# Side-chain preferences of a minibinder at a THUMP domain

## The target surface

The surface covered by the binder consists of an exposed β-strand edge, a helix and loop on one side of it, and the face of a β-sheet on the other. It belongs to the THUMP domain of a probable tRNA sulfurtransferase from *Lactobacillus delbrueckii* subsp. *bulgaricus*.

Target sequence: EPVNDRLKVVFGIQTYSPVIKTEKSLEAIEKTALELMQATYKAGMTFKVNTRRSDHKFIYDTNQLNQMVADYLYNHMEGLQAEMKHPDMVLLLEIRQDGAYISNQL

Starting minibinder, 63 residues: MKSLEVFQGPRRIARRRSKSLDDLFDVLARTVQRVKKQGRPSMLIVAINGEYFFIEAIPIPNQ

The predicted pose of the binder on its target:
């Protein structure tokens, strides 16, 4: 993919990951998170949900979103293990005024 | 026309429309350097032609 290949050579970028933008609803966030995790997760890997909010008017705070999304994933995936210090995978969620931005970083 | 937007938290810190993808990446590179001078790790959202990325910039060591 040309954009992805070009990002690799931008000086100063440490990491980059593709992001899916979805609606700002718990249902959409949870379904998108599950799809990303199912595509990349392998049983025995550890994970963490890390939420940031630039829209401070959103009804859920970061702790609530971290817990609700992690609980949803637990209920829908086998062998999931949480790890806060050194997770194998991080699910990044950013809540903005125009949408929810979700990425699964390995 | 191609487009670039770069967000740092709630702020759009760069925007460019151009026929040249090279021009967009030049703006992105300059924007990343500007962010690195803040001296702390920064996660940016970069939108290029409808594709979105989280980007971590390597901070410049403190003065």
């Amino acid at each position: 993919e040309p954009v992805n290949d070009r990002l690799k050579v931008v000086f100063g970028i440490q990491t980059y990951s593709p992001v899916i933008k979805t609606e700002k609803s718990l249902e959409a966030i949870e379904k998108t998170a599950l799809e990303l995790m199912q595509a990349t997760y392998k049983a025995g890997m550890t994970f963490k949900v890390n939420t940031r909010r630039s829209d401070h008017k959103f009804i859920y705070d970061t702790n609530q979103l971290n817990q609700m999304v992690a609980d949803y994933l637990y209920n829908h995936m086998e062998g999931l293990q949480a790890e806060m210090k050194h997770p194998d995978m991080v699910l990044l969620l950013e809540i903005r005024q125009d949408g929810a931005y979700i990425s699964n970083q390995l | 026309m191609k487009s670039l937007e770069v967000f740092q938290g709630p702020r759009r810190i760069a925007r460019r429309r151009s026929k040249s993808l090279d021009d967009l990446f030049d703006v992105l590179a300059r924007t990343v350097q500007r962010v690195k001078k803040q001296g702390r790790p920064s996660m940016l959202i970069v939108a290029i032609n409808g594709e979105y990325f989280f980007i971590e910039a390597i901070p410049i060591p403190n003065q």

The binder's fourth strand pairs with the target's edge through backbone hydrogen bonds. Its helix lies against the target's helix and loop, and its third strand faces the sheet. All effects on binding are estimated from modeled structures, and none has been tested by experiment. Each trial is compared with the baseline, the best design up to that point.

## The paired strands and their flanks

The first trial changes I to V at position 48 and F to L at position 54. Binder I48 touches target V3, while binder F54 pairs with the backbone of target S17 and rests on V19, L92, E94, Y101 and S103 of the sheet. Predicted affinity is lower, and the starting design remains the baseline. The variant cannot be placed reliably on the target. Both replacements are smaller hydrophobic residues, so lost packing is plausible at either site.

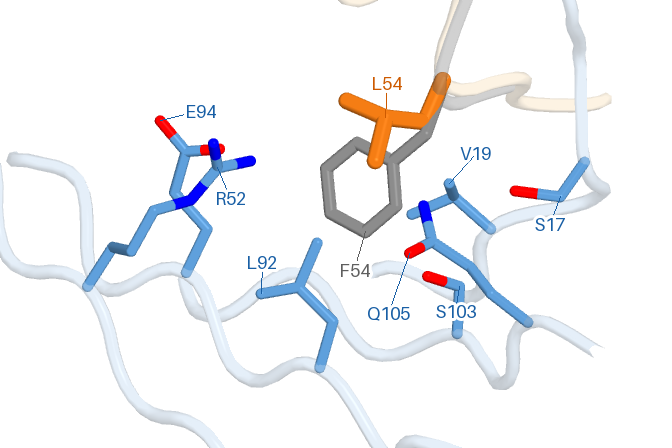
F to L at position 54 near target V19, L92 and E94, with the old side chain gray, the new one orange and target residues blue. Throughout, dashed lines are the polar contacts of just the one model drawn; a bond that most other predictions lack is treated as absent in the text.

The second trial changes F to Q at position 25 and Y to Q at position 52. Binder F25 lies against target V3, R6, L7 and V10; binder Y52 pairs with target V19 and also covers K21 and Y101. The variant comes out far behind in the prediction and is set aside. No dependable binding mode emerges. Flexible, polar glutamine probably substitutes poorly for a ring against nonpolar atoms, though the two changes cannot be separated here.

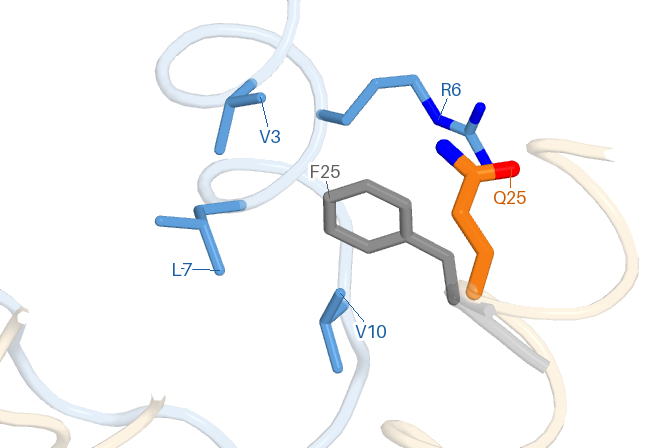
F to Q at position 25, with the variant laid onto the earlier design's pose beside target V3, R6, L7 and V10.

Next come M to D at position 43 and A to N at position 57. The methionine only grazes target R52, L92 and Q105, and the alanine just reaches target G12. Predicted affinity is lower, so neither change is kept. The modeled complex is uncertain, and such faint original contacts do not explain the loss. One possibility is that aspartate and asparagine, both poor strand formers, unsettle the binder's sheet.

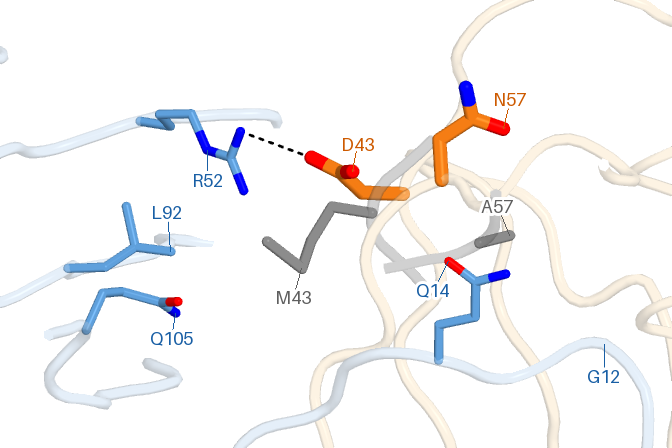
M to D at position 43 and A to N at position 57, with target G12, Q14, R52, L92 and Q105.

The fourth trial combines I to N at position 45 with F to L at position 53. Binder I45 meets target E94, R96 and Y101, and binder F53 sits among target V3, L7, Y16, S17 and P18. This pair falls behind in the prediction and is dropped. With no trustworthy placement, the new contacts are unknown, but the changes may thin the hydrophobic packing on both sides of the paired strands.

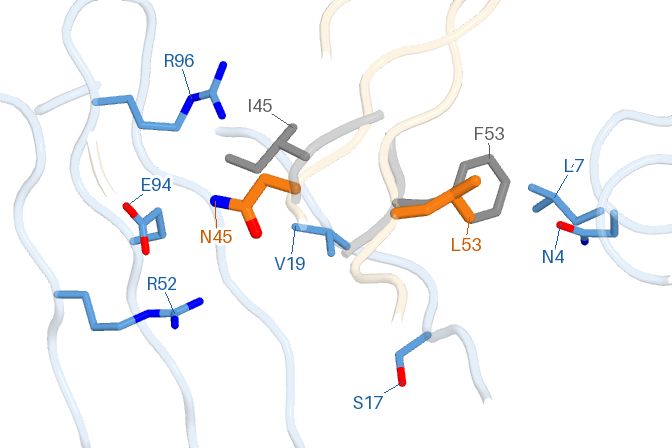
F to L at position 53 and I to N at position 45, near target L7, S17, E94 and R96.

The fifth trial makes a single change, I to V at position 55, where the isoleucine contacts target I13. Predicted affinity is higher, and this variant becomes the baseline. Valine touches the same residue, so the contacts alone do not explain the gain. It retains the β-branching that suits a strand while being one carbon smaller, and may fit the space more easily.

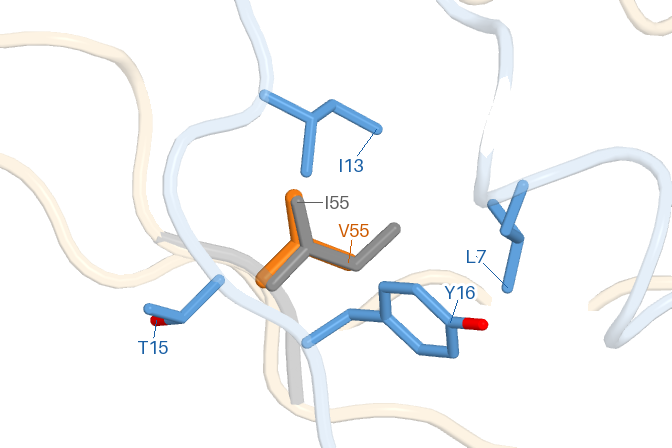
I to V at position 55, beside target L7, I13, T15 and Y16.

On this baseline, the sixth trial changes V to A at position 55 and E to N at position 56. The valine touches target I13; the glutamate pairs with the backbone of target Q14 and T15 and also hydrogen-bonds to T15. Predicted affinity is about the same, and the baseline stands. Both replacements preserve these contacts, while binder L28 gains contact with target V10 and binder I58 stops packing against target G12. Shorter side chains appear tolerable here, although opposing effects could cancel.

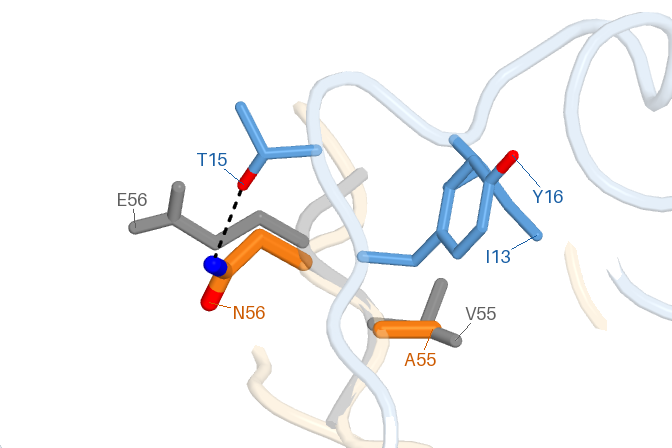
E to N at position 56 and V to A at position 55, with target I13, T15 and Y16.

## The binder helix and the neighboring strand

The seventh trial changes L to R at position 28 and E to Q at position 56. Binder L28 lightly brushes target L7 and V10, and binder E56 bonds to target Q14 and T15. Predicted affinity is much lower, and the pair is discarded. The model finds no convincing arrangement. Glutamine resembles glutamate in shape, so a charged arginine beside a hydrophobic patch is the likelier cause, but the trial does not isolate it.

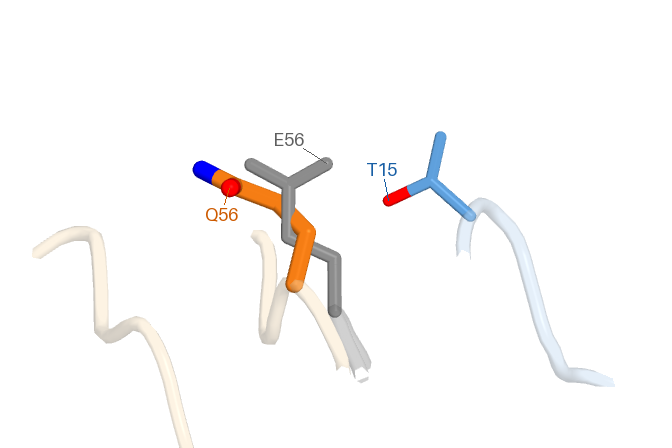
E to Q at position 56, next to target T15.

The eighth trial pairs V to K at position 32 with F to L at position 53. Binder V32 fits against target G12 and I13, and in this baseline binder F53 contacts target V3, L7, S17 and P18. The prediction puts the variant far behind, leaving the baseline in place. Its position on the target is unresolved. Burying lysine against the loop may be costly, and leucine may underfill the space left by the ring.

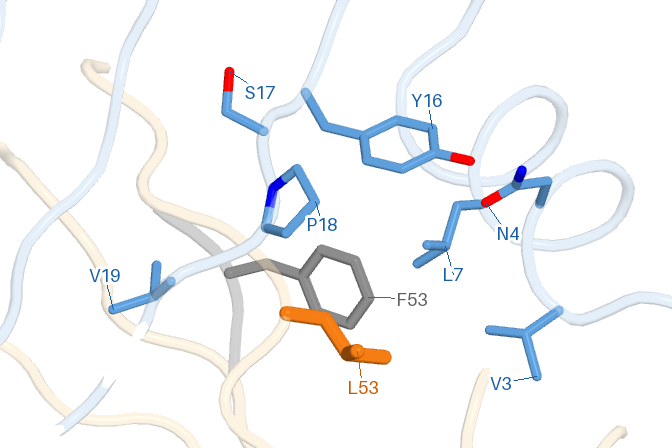
F to L at position 53, among target V3, L7, Y16, S17 and P18.

The ninth trial changes F to N at position 25 and Q to S at position 33. The phenylalanine covers target V3, R6, L7 and V10, and the glutamine hydrogen-bonds to the backbone of target F11. Predicted affinity is far lower, and neither change is retained. No reliable complex is obtained. Asparagine probably cannot cover the hydrophobic patch, and serine may be too short to reach the loop.

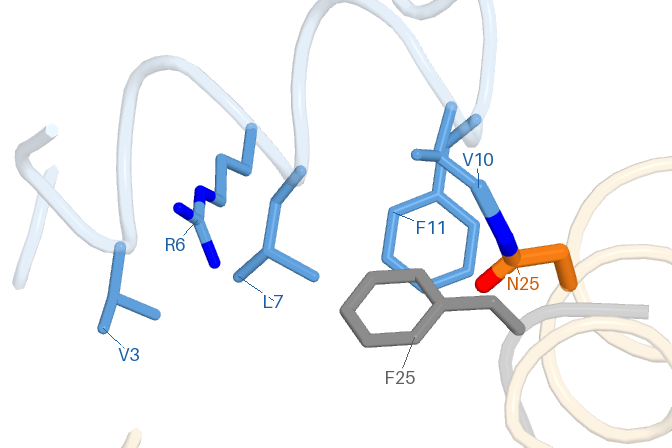
F to N at position 25, facing target V3, R6, L7, V10 and F11.

## The sheet face and the strand edge

The tenth trial changes F to W at position 54, whose ring lies on target V19, L92, E94, Y101 and S103. The variant comes out about level in the prediction, so phenylalanine stays. Tryptophan keeps those contacts and the backbone pairing with target S17, while binder P10 and M43 lose their packing against target S54 and R52, respectively. The site seems to accommodate a larger ring without net benefit.

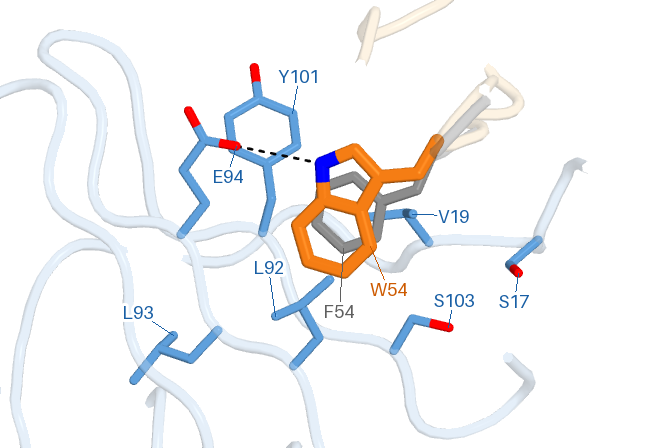
F to W at position 54, over target S17, V19, L92, E94, Y101 and S103.

The next changes are P to I at position 10 and Y to F at position 52. The proline, in a binder loop, touches target S54, and the tyrosine rests on target V19, K21 and Y101. Predicted affinity is essentially unchanged, and the baseline is retained. Isoleucine only skims target S54 and R96, whereas phenylalanine reproduces the tyrosine's packing and backbone pairing. This suggests that the ring matters more than its hydroxyl.

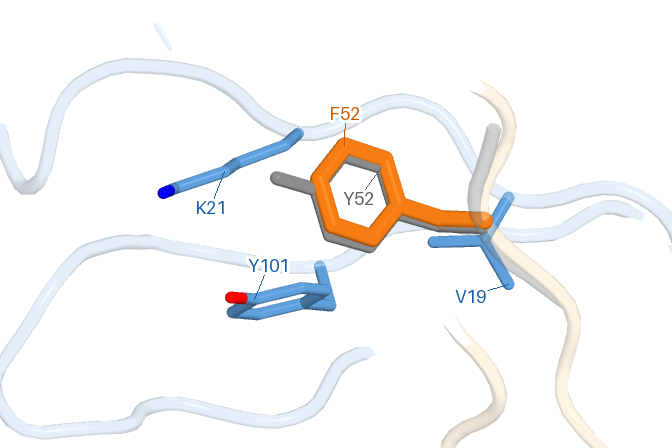
Y to F at position 52, against target V19, K21 and Y101.

The twelfth trial changes K to R at position 36 and E to N at position 56. In the baseline, the lysine makes only marginal contact with target F11 and G12, and the glutamate bonds to target Q14 and T15. The variant comes out far ahead in the prediction, and both changes enter the baseline. Arginine settles against target G12, and asparagine keeps the hydrogen bonds. The broad guanidinium group may cover the loop better, and removing a negative charge may also help. The same asparagine gives no net gain alongside alanine in the sixth trial, which hints at a role for arginine, but neither change is tested alone.

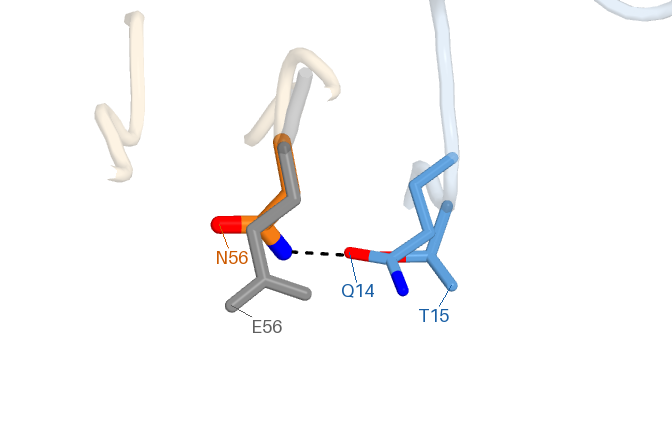
E to N at position 56, beside target Q14 and T15.

## The patches on either side of the strand pair

The thirteenth trial changes only F to Q at position 25, where the ring spans target V3, R6, L7 and V10. Predicted affinity is lower, and phenylalanine is kept. Glutamine touches and hydrogen-bonds to target R6 but gives up the hydrophobic neighbors, while binder V32 picks up target V10. The new hydrogen bond apparently does not repay the lost nonpolar packing, in keeping with the earlier pairs that place a polar residue here.

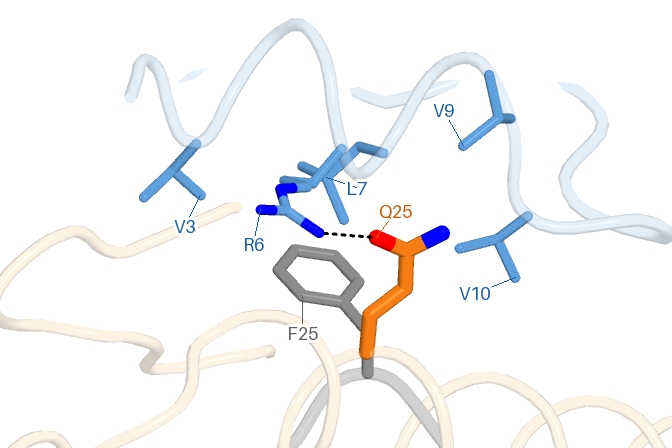
F to Q at position 25, with target V3, R6, L7 and V10.

The fourteenth trial changes I to L at position 45 and N to A at position 49. The isoleucine contacts target E94, R96 and Y101; the asparagine, in a binder loop, scarcely reaches target V3. Predicted affinity is higher, and both changes are carried forward. Leucine retains target R96 and Y101 but not E94, and alanine remains peripheral. Binder M43 now rests against target L92, while binder I48 loses target V3. A small repacking over the sheet may account for the gain, though either change could be responsible.

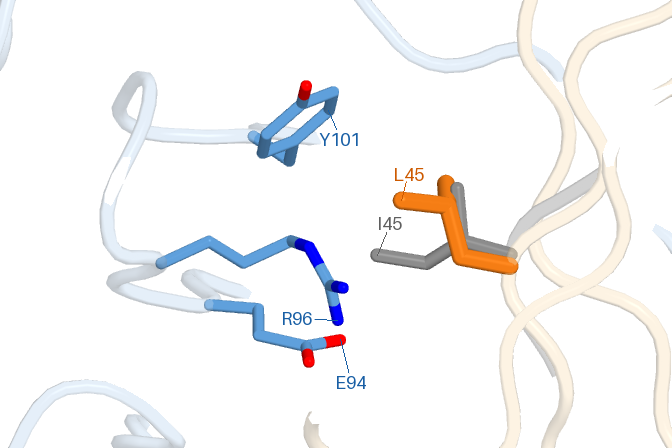
I to L at position 45, near target E94, R96 and Y101.

The fifteenth trial changes F to M at position 25, again opposite target V3, R6, L7 and V10. The prediction is roughly a tie, and the baseline keeps phenylalanine. Methionine contacts target R6 and L7, and binder L21 comes into contact with target V3. Set beside the glutamine and asparagine variants, this suggests a need for hydrophobic bulk, which does not have to be aromatic.

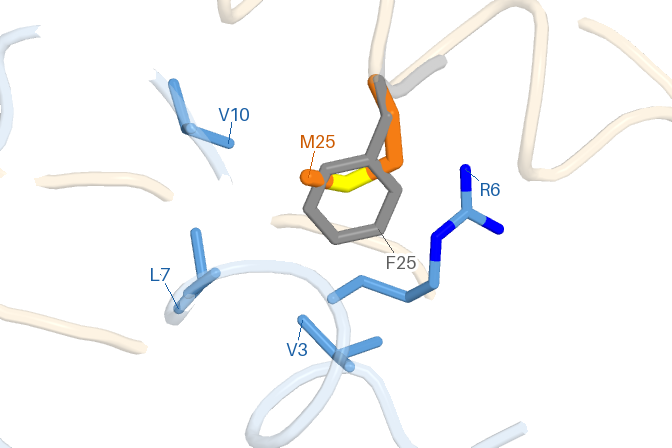
F to M at position 25, opposite target V3, R6, L7 and V10.

The sixteenth trial changes V to F at position 55 and I to K at position 58. The valine touches target I13; the isoleucine lies along target G12, I13 and Q14, with a backbone hydrogen bond to G12. Predicted affinity is much lower, and the baseline holds. Phenylalanine reaches target L7 and Y16 as well as I13, but lysine keeps only the backbone bond. Binder V32 loses target G12, and binder M43 loses its backbone bond to target R52 and its packing on L92. The large ring may wedge the surfaces apart despite its added contacts, and the packing lost with lysine may also contribute.

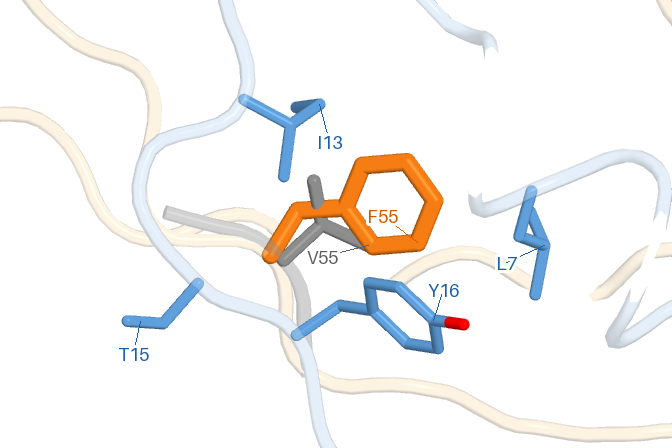
V to F at position 55, among target L7, I13, T15 and Y16.

## The interface as a whole

The best design overall comes from the fourteenth trial, with predicted affinity far higher than that of the start. It carries K to R at position 36, I to L at position 45, N to A at position 49, I to V at position 55 and E to N at position 56.

Final sequence: MKSLEVFQGPRRIARRRSKSLDDLFDVLARTVQRVRKQGRPSMLLVAIAGEYFFVNAIPIPNQ

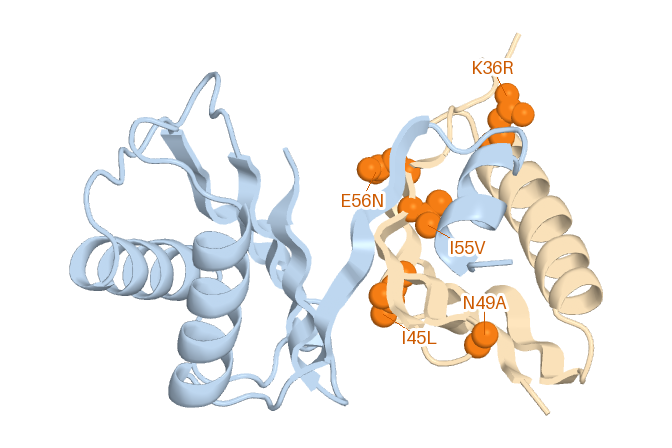
The whole final complex, with the target pale blue, the binder pale orange and side chains that differ from the start as orange spheres.

The predictions favor a binder that pairs its backbone with the target edge at binder positions 52, 54, 56 and 58, with hydrophobic packing on both sides. Toward the target's sheet, they favor Y or F at binder position 52, F or W at 54, and nonpolar residues such as methionine at 43 and leucine at 45. Toward the target's helix and loop, they favor F or M at binder position 25 and a compact valine at 55, with binder V32, Q33, F53 and I58 retained. Binder R36 with N56, and L45 with A49, are favored as pairs.

The clearest thing to avoid is a polar side chain at binder position 25. On the evidence of paired changes only, the predictions also disfavor charges at binder positions 28, 32, 43 and 58, polar amides at 45 and 52, leucine in place of the rings at 53 and 54, and a bulky ring at 55.